Interviewer: What surface does the binder cover on this target?

Designer: A patch of helices and loops, rich in basic side chains, on a CARD domain-containing protein from Capitella teleta. Every structure and binding change here is computed, not measured.

Interviewer: The target sequence is: MTFGCLGASQSLRLRILQSRGNMPLLSEQRKQILNVKRVELVESIQLHGLWSLLRSRKILTRPDEDRIKLNRTPFEQVCELLDHLEKRTDRDYDAFCECLKEDNQGYLVTDILLHGA

The starting nanobody, numbered sequentially along its chain, is: EVQLQESGGGLVQAGGSLRLSCAASGRTFSIDAMGWFRQAPGKEREFVAEIVLDSGYTYYADSVKGRFTISRDNAKNTVYLQMNSLKPEDTAVYYCAAQGEDGYDYVYWGQGTQVTVSS

In silico complex, binder last:
Amino acid sequence: MTFGCLGASQSLRLRILQSRGNMPLLSEQRKQILNVKRVELVESIQLHGLWSLLRSRKILTRPDEDRIKLNRTPFEQVCELLDHLEKRTDRDYDAFCECLKEDNQGYLVTDILLHGA
Amino acid sequence: EVQLQESGGGLVQAGGSLRLSCAASGRTFSIDAMGWFRQAPGKEREFVAEIVLDSGYTYYADSVKGRFTISRDNAKNTVYLQMNSLKPEDTAVYYCAAQGEDGYDYVYWGQGTQVTVSS
């Protein structure tokens, strides 16, 4: 009944795990923050000074930045950025918080992203 | 392609220090970041530290934060892992790894160097 037809799927899963190097995926608590506070984040995040910081900390690659910038409005661009972060790692979330602090948007970290931690 | 060669592993007593080196060769202009991973017997390979080569930004696993320092010498295409206050739990094969351009995955891997920390 059970067969080795899962062999190719298992091989792909192993490659994904090896290529990611076991970096922790974004925690469920942080995914919840991004989803529950989405409107506040979309309305408050200013992208202008943030792009170079996001690239320098390798939160975004060039193709990802180009893809996000294809959206016509800053609000849509922030939406895409948040969707990107949700799919990434705790490392990327931490680095994003540091980018906001460096770009004088640190209040978003203390008020929203860390729940006042 | 890119080749990575680790060196500096060995046997050290708990509380001691060790410095690992990783030299990159080949198409090194195509790598954006380098890092260290480790694997103890019977365990999954785990992230230790990374450095983004252009910016110098670093990130560390919680288990090594404050004890390990990653650094770079871009002129030599080399990264270093300074490991201080070593514990028996740090015993593992340490692998150097690198991310290619325009990607997030560590796709280049060295052969590994053994670090053994005795009680």

Should I expect lysine in place of the binder's Tyr57 to boost binding?

Designer: That CDR2 tyrosine lies against target Arg57. No, expect a steep decline. The design has no reliable pose, perhaps because it loses the ring that supports the arginine.

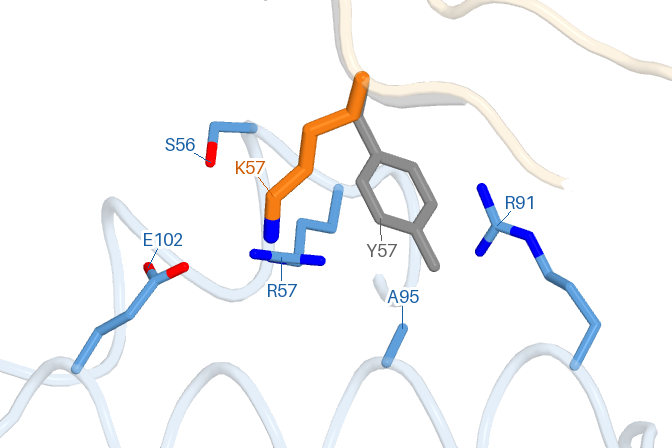
Lysine (orange) in place of binder Tyr57 (gray), overlaid on the starting pose, with target Ser56, Arg57 and Arg91 in blue. Each close-up shows one of several predicted models, with close polar atoms joined by dashes; some don't hold up in repeat predictions, and the text doesn't count them.

Interviewer: What does tyrosine in place of Asp105 do to the strength of the complex?

Designer: This CDR3 aspartate touches target Ser19. The mutation is predicted to weaken the complex. The tyrosine finds no lasting partner, and binder Ser55, Gln99 and Asp102 lose contacts, suggesting its bulk unsettles the fit.

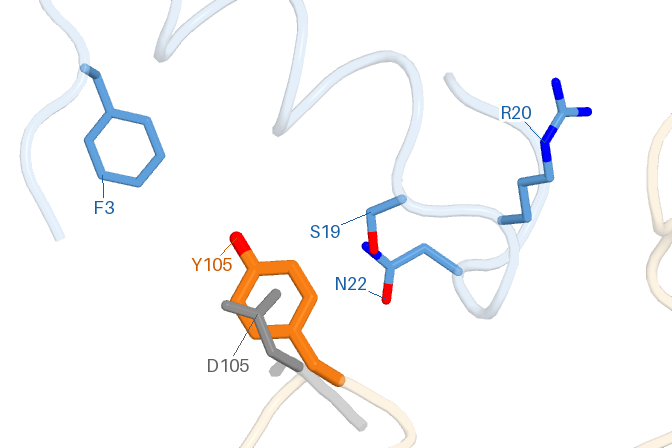
Tyrosine in place of Asp105, with target Ser19, Arg20 and Asn22.

Interviewer: Is glycine in place of Asp102 harmful or helpful?

Designer: Asp102, also in CDR3, rests against target Pro63. Helpful, the prediction says, so this becomes the baseline, the design that further mutations build on. Glycine only grazes target Thr61, so the gain may come from shedding charge or bulk.

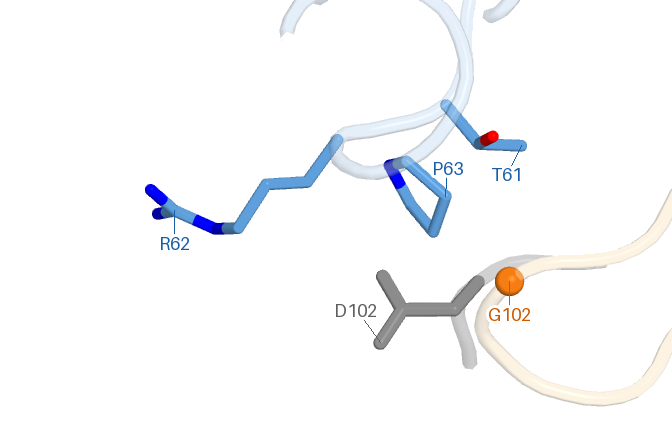
Glycine in place of Asp102, with target Thr61, Arg62 and Pro63.

Interviewer: How does histidine in place of Tyr104 compare with that baseline?

Designer: This CDR3 tyrosine nestles among target Leu60, Thr61, His84 and Arg88, hydrogen bonding to Asp64 and the backbone of Ile59 and Thr61. Predicted binding is impaired. Histidine bonds to Asp64 and Arg88, but the pose shifts and binder Asp32 and Gln99 lose their bonds to target Lys58, which may explain the decline.

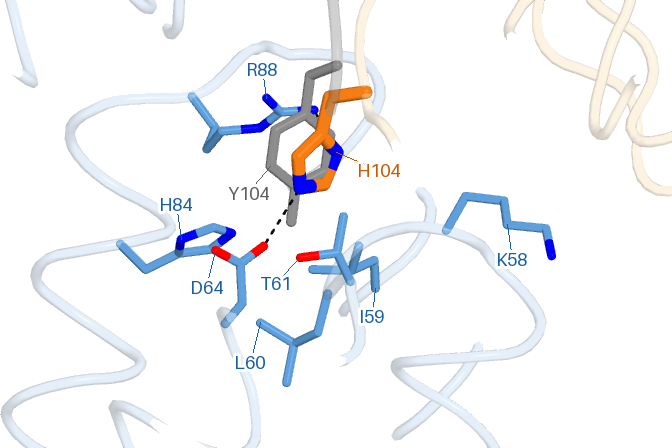
Histidine in place of Tyr104, with target Thr61, Asp64 and Arg88.

Interviewer: Verdict on leucine in place of Glu50?

Designer: That CDR2 glutamate forms a salt bridge with target Arg91. Beneficial, as modelled, and it joins the baseline. Leucine contacts target Met23 and Arg91, while binder Phe37 moves from Met23 to target Gly21. Nonpolar contact with the methionine and the arginine's carbon chain may be worth more than the charge pair.

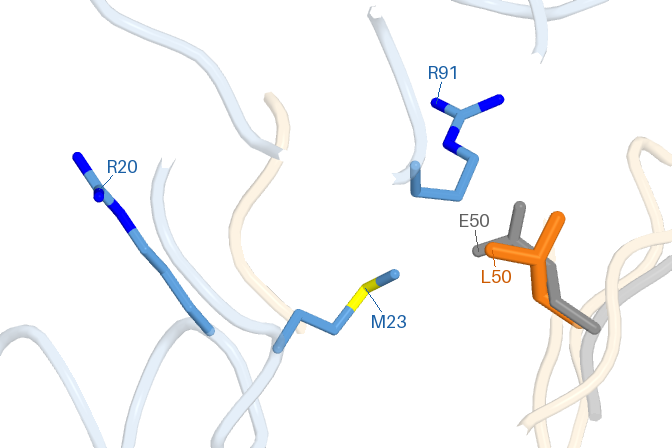
Leucine in place of Glu50, with target Arg20, Met23 and Arg91.

Interviewer: With Leu50 present, should I expect histidine in place of Tyr104 to boost binding?

Designer: Here the tyrosine touches target Lys58 and Arg88, and bonds to Asp64, His84 and the backbone of Ile59 and Thr61. Yes, a boost is predicted, and histidine stays. It keeps the Thr61 and Arg88 contacts and the Asp64 bond, and binder Phe37 regains target Met23. Only Leu50 distinguishes this from the earlier histidine design, so it may steady the pose enough to accommodate the smaller ring.

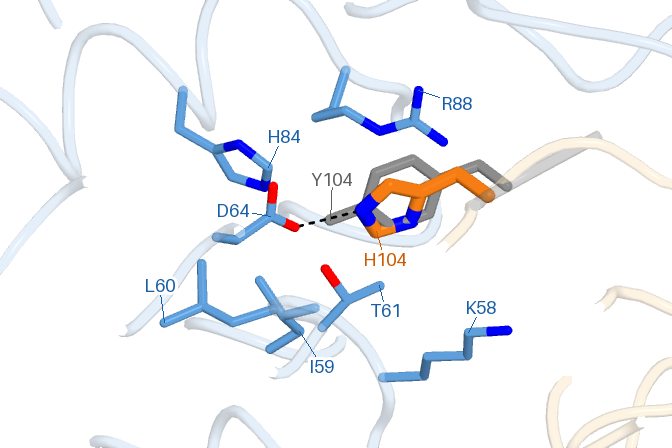
Histidine in place of Tyr104, with target Thr61, Asp64, His84 and Arg88.

Interviewer: What does alanine in place of Gly103 do to the complex?

Designer: This CDR3 glycine bonds through its backbone to target Lys58. Alanine greatly weakens predicted binding, leaving the pose uncertain. The loop may need a backbone shape that glycine adopts most easily.

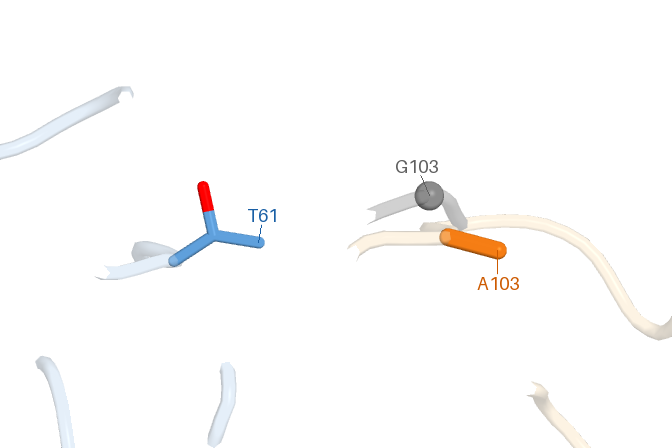
Alanine in place of Gly103, with target Thr61.

Interviewer: Is glycine in place of Asp32 harmful or helpful?

Designer: Asp32, in CDR1, makes a salt bridge with target Lys58. Very harmful, by the prediction. No dependable pose emerges, plausibly because the lysine loses its countercharge.

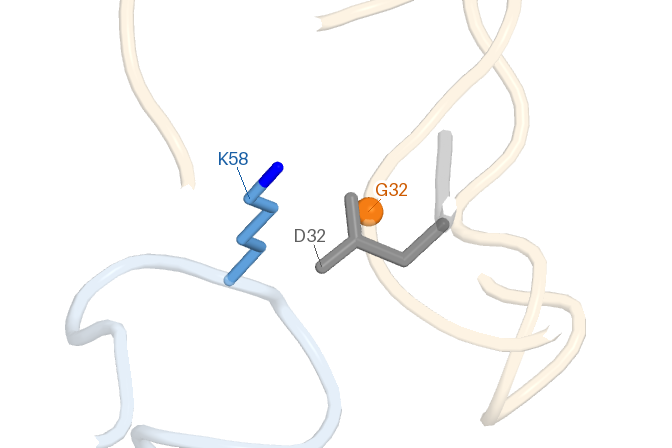
Glycine in place of Asp32, overlaid on the baseline pose, with target Lys58.

Interviewer: What is expected of arginine in place of His104?

Designer: The histidine sits against target Thr61 and Arg88 and bonds to Asp64. Expect binding far below the baseline. The binder cannot be placed reliably, and a long positive side chain beside Arg88 may be the cause.

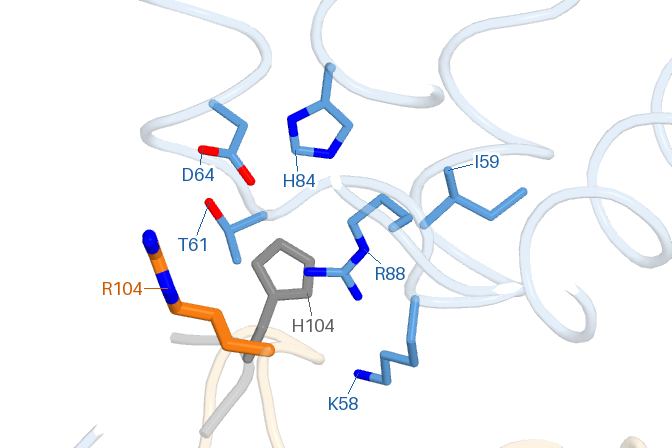
Arginine in place of His104, with target Thr61, Asp64 and Arg88.

Interviewer: Verdict on proline in place of Ala33?

Designer: This CDR1 alanine just brushes target Lys58. Strongly detrimental, as computed. Proline makes fuller contact with the lysine, but binder Asp32, Gln99 and Gly100 lose their bonds to it. Closer packing seems a poor substitute for those polar partners.

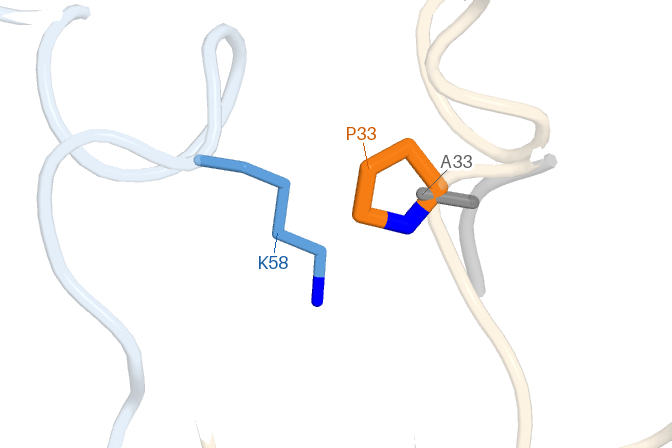
Proline in place of Ala33, with target Lys58.

Interviewer: Should I expect tyrosine in place of Asp32 to boost binding?

Designer: The aspartate pairs with target Lys58. No, expect a large decline, with no settled pose. Since both a large and a tiny replacement fare badly, the missing negative charge is the likely reason.

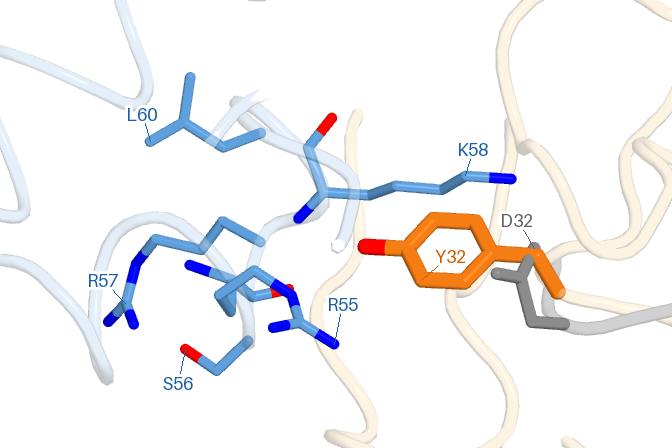
Tyrosine in place of Asp32, overlaid on the baseline pose, with target Arg55 and Lys58.

Interviewer: What does arginine in place of Tyr57 do to the complex?

Designer: The tyrosine now bonds to target Glu98 besides touching target Arg57. The modelled complex is much weaker, and its arrangement is doubtful. As with lysine, the ring is gone, and repulsion from the target's arginine may add to the cost.

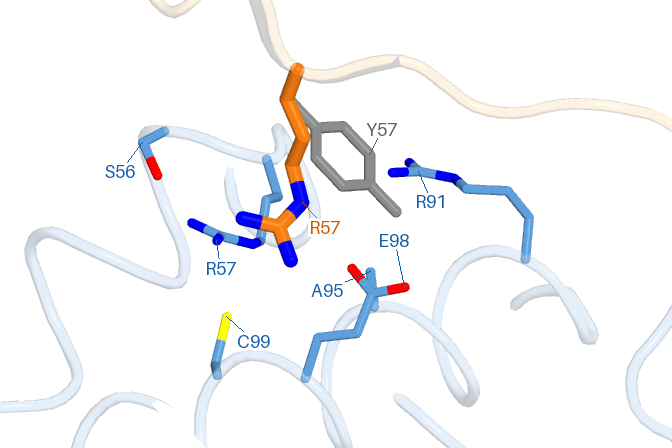
Arginine in place of Tyr57, overlaid on the baseline pose, with target Arg57 and Glu98.

Interviewer: Is lysine in place of Gly102 harmful or helpful?

Designer: The glycine skims target Thr61 and Pro63. Severely harmful, according to the prediction. No convincing pose appears, perhaps because a long cation fits poorly near this basic surface.

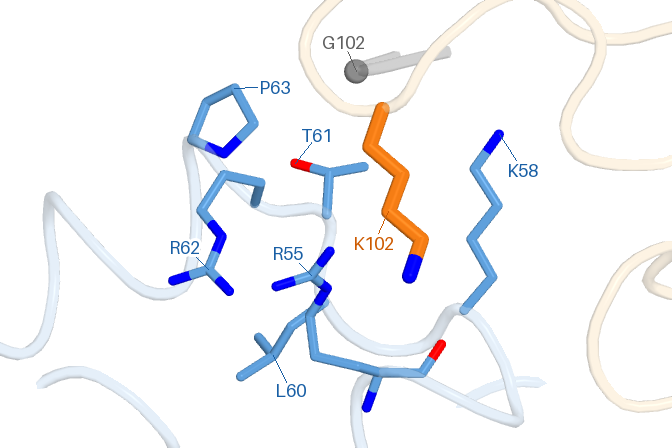
Lysine in place of Gly102, overlaid on the baseline pose, with target Thr61, Arg62 and Pro63.

Interviewer: How does isoleucine in place of Tyr57 compare with the baseline?

Designer: The tyrosine's partners are still target Arg57 and Glu98. Expected binding is badly impaired, and the pose is unresolved. Isoleucine is uncharged, so repulsion cannot explain every loss here. The ring or its hydroxyl probably matters.

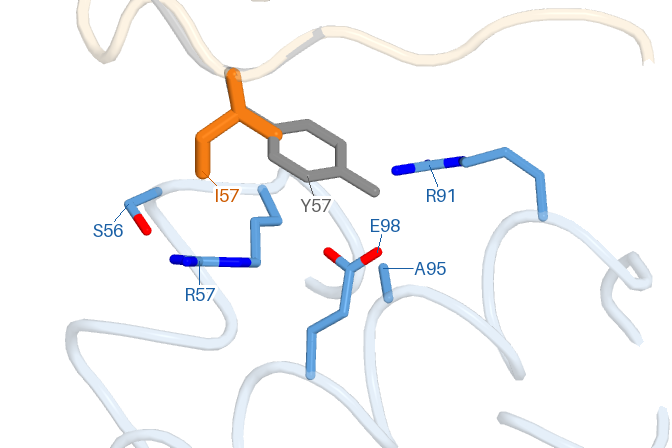
Isoleucine in place of Tyr57, overlaid on the baseline pose, with target Arg57 and Glu98.

Interviewer: Verdict on serine in place of Gly102?

Designer: Glycine has only glancing contact with target Thr61 and Pro63. About neutral in the prediction, so glycine stays. Serine touches both just as lightly, suggesting that small and uncharged is enough.

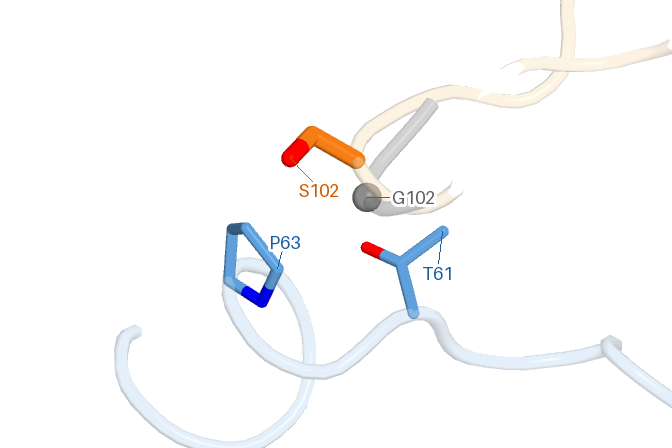
Serine in place of Gly102, with target Thr61 and Pro63.

Interviewer: Should I expect aspartate in place of Val52 to boost binding?

Designer: This CDR2 valine leans on target Arg57. No, expect a sharp decline, without a trustworthy pose. Although the charges are opposite, the arginine may offer mainly nonpolar contact here, where stripping water from an aspartate would be costly.

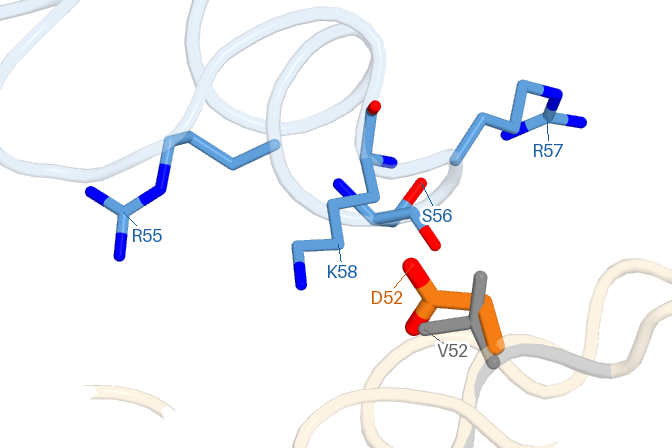
Aspartate in place of Val52, overlaid on the baseline pose, with target Arg57 and Lys58.

Interviewer: What does glutamine in place of Leu50 do to the complex?

Designer: Leucine lies against target Arg91. Glutamine weakens predicted binding. It hydrogen bonds to Arg91 and some contacts appear elsewhere, but binder Val52 loses target Arg57 and binder Tyr59 loses target Asp94. As the comparison with glutamate also suggests, this position seems to prefer a nonpolar side chain.

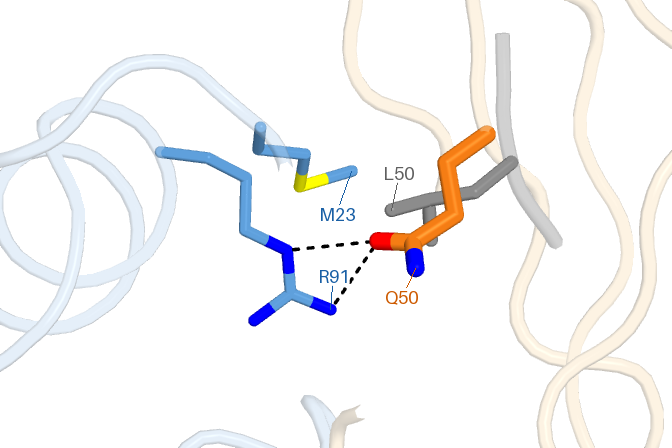
Glutamine in place of Leu50, with target Met23 and Arg91.

Interviewer: Which design comes out best?

Designer: The one carrying Leu50, Gly102 and His104, predicted to bind far better than the start, with a confidently modelled interface: EVQLQESGGGLVQAGGSLRLSCAASGRTFSIDAMGWFRQAPGKEREFVALIVLDSGYTYYADSVKGRFTISRDNAKNTVYLQMNSLKPEDTAVYYCAAQGEGGHDYVYWGQGTQVTVSS

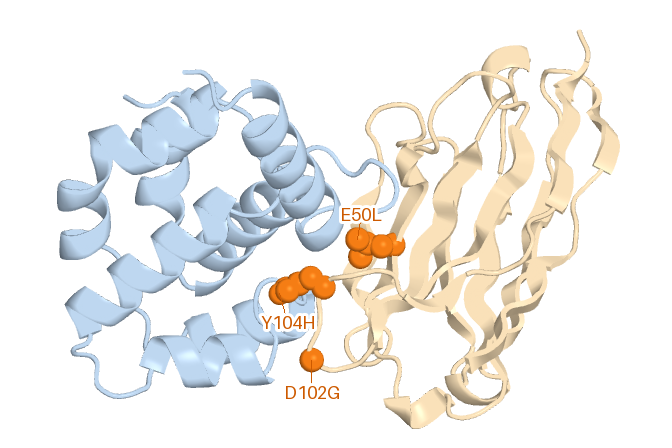
The final complex, target pale blue and binder pale orange, with mutated side chains as orange spheres.

Interviewer: So what does this target want from a binder?

Designer: The predictions favor polar partners around target Lys58: the charge of binder Asp32, a hydrogen bond from Gln99, and the backbones of Gly100 and Gly103. The target's arginines appear to prefer nonpolar or aromatic neighbours, with binder Val52 and Tyr57 against Arg57, and binder Leu50 and Tyr59 against Arg91. Those tyrosines also bond to target Glu98 and Asp94, respectively. Binder Phe37, Phe47, Tyr106 and Trp109 cover target Gly21 and Met23, though no mutation tests them.

In CDR3, the predictions favor a small, uncharged residue at 102, glycine at 103, aspartate over tyrosine at 105, and histidine at 104 once Leu50 is present. They disfavor positive side chains at binder positions 57 and 102, arginine at 104, aspartate at 52, and mutations that cost target Lys58 its polar partners.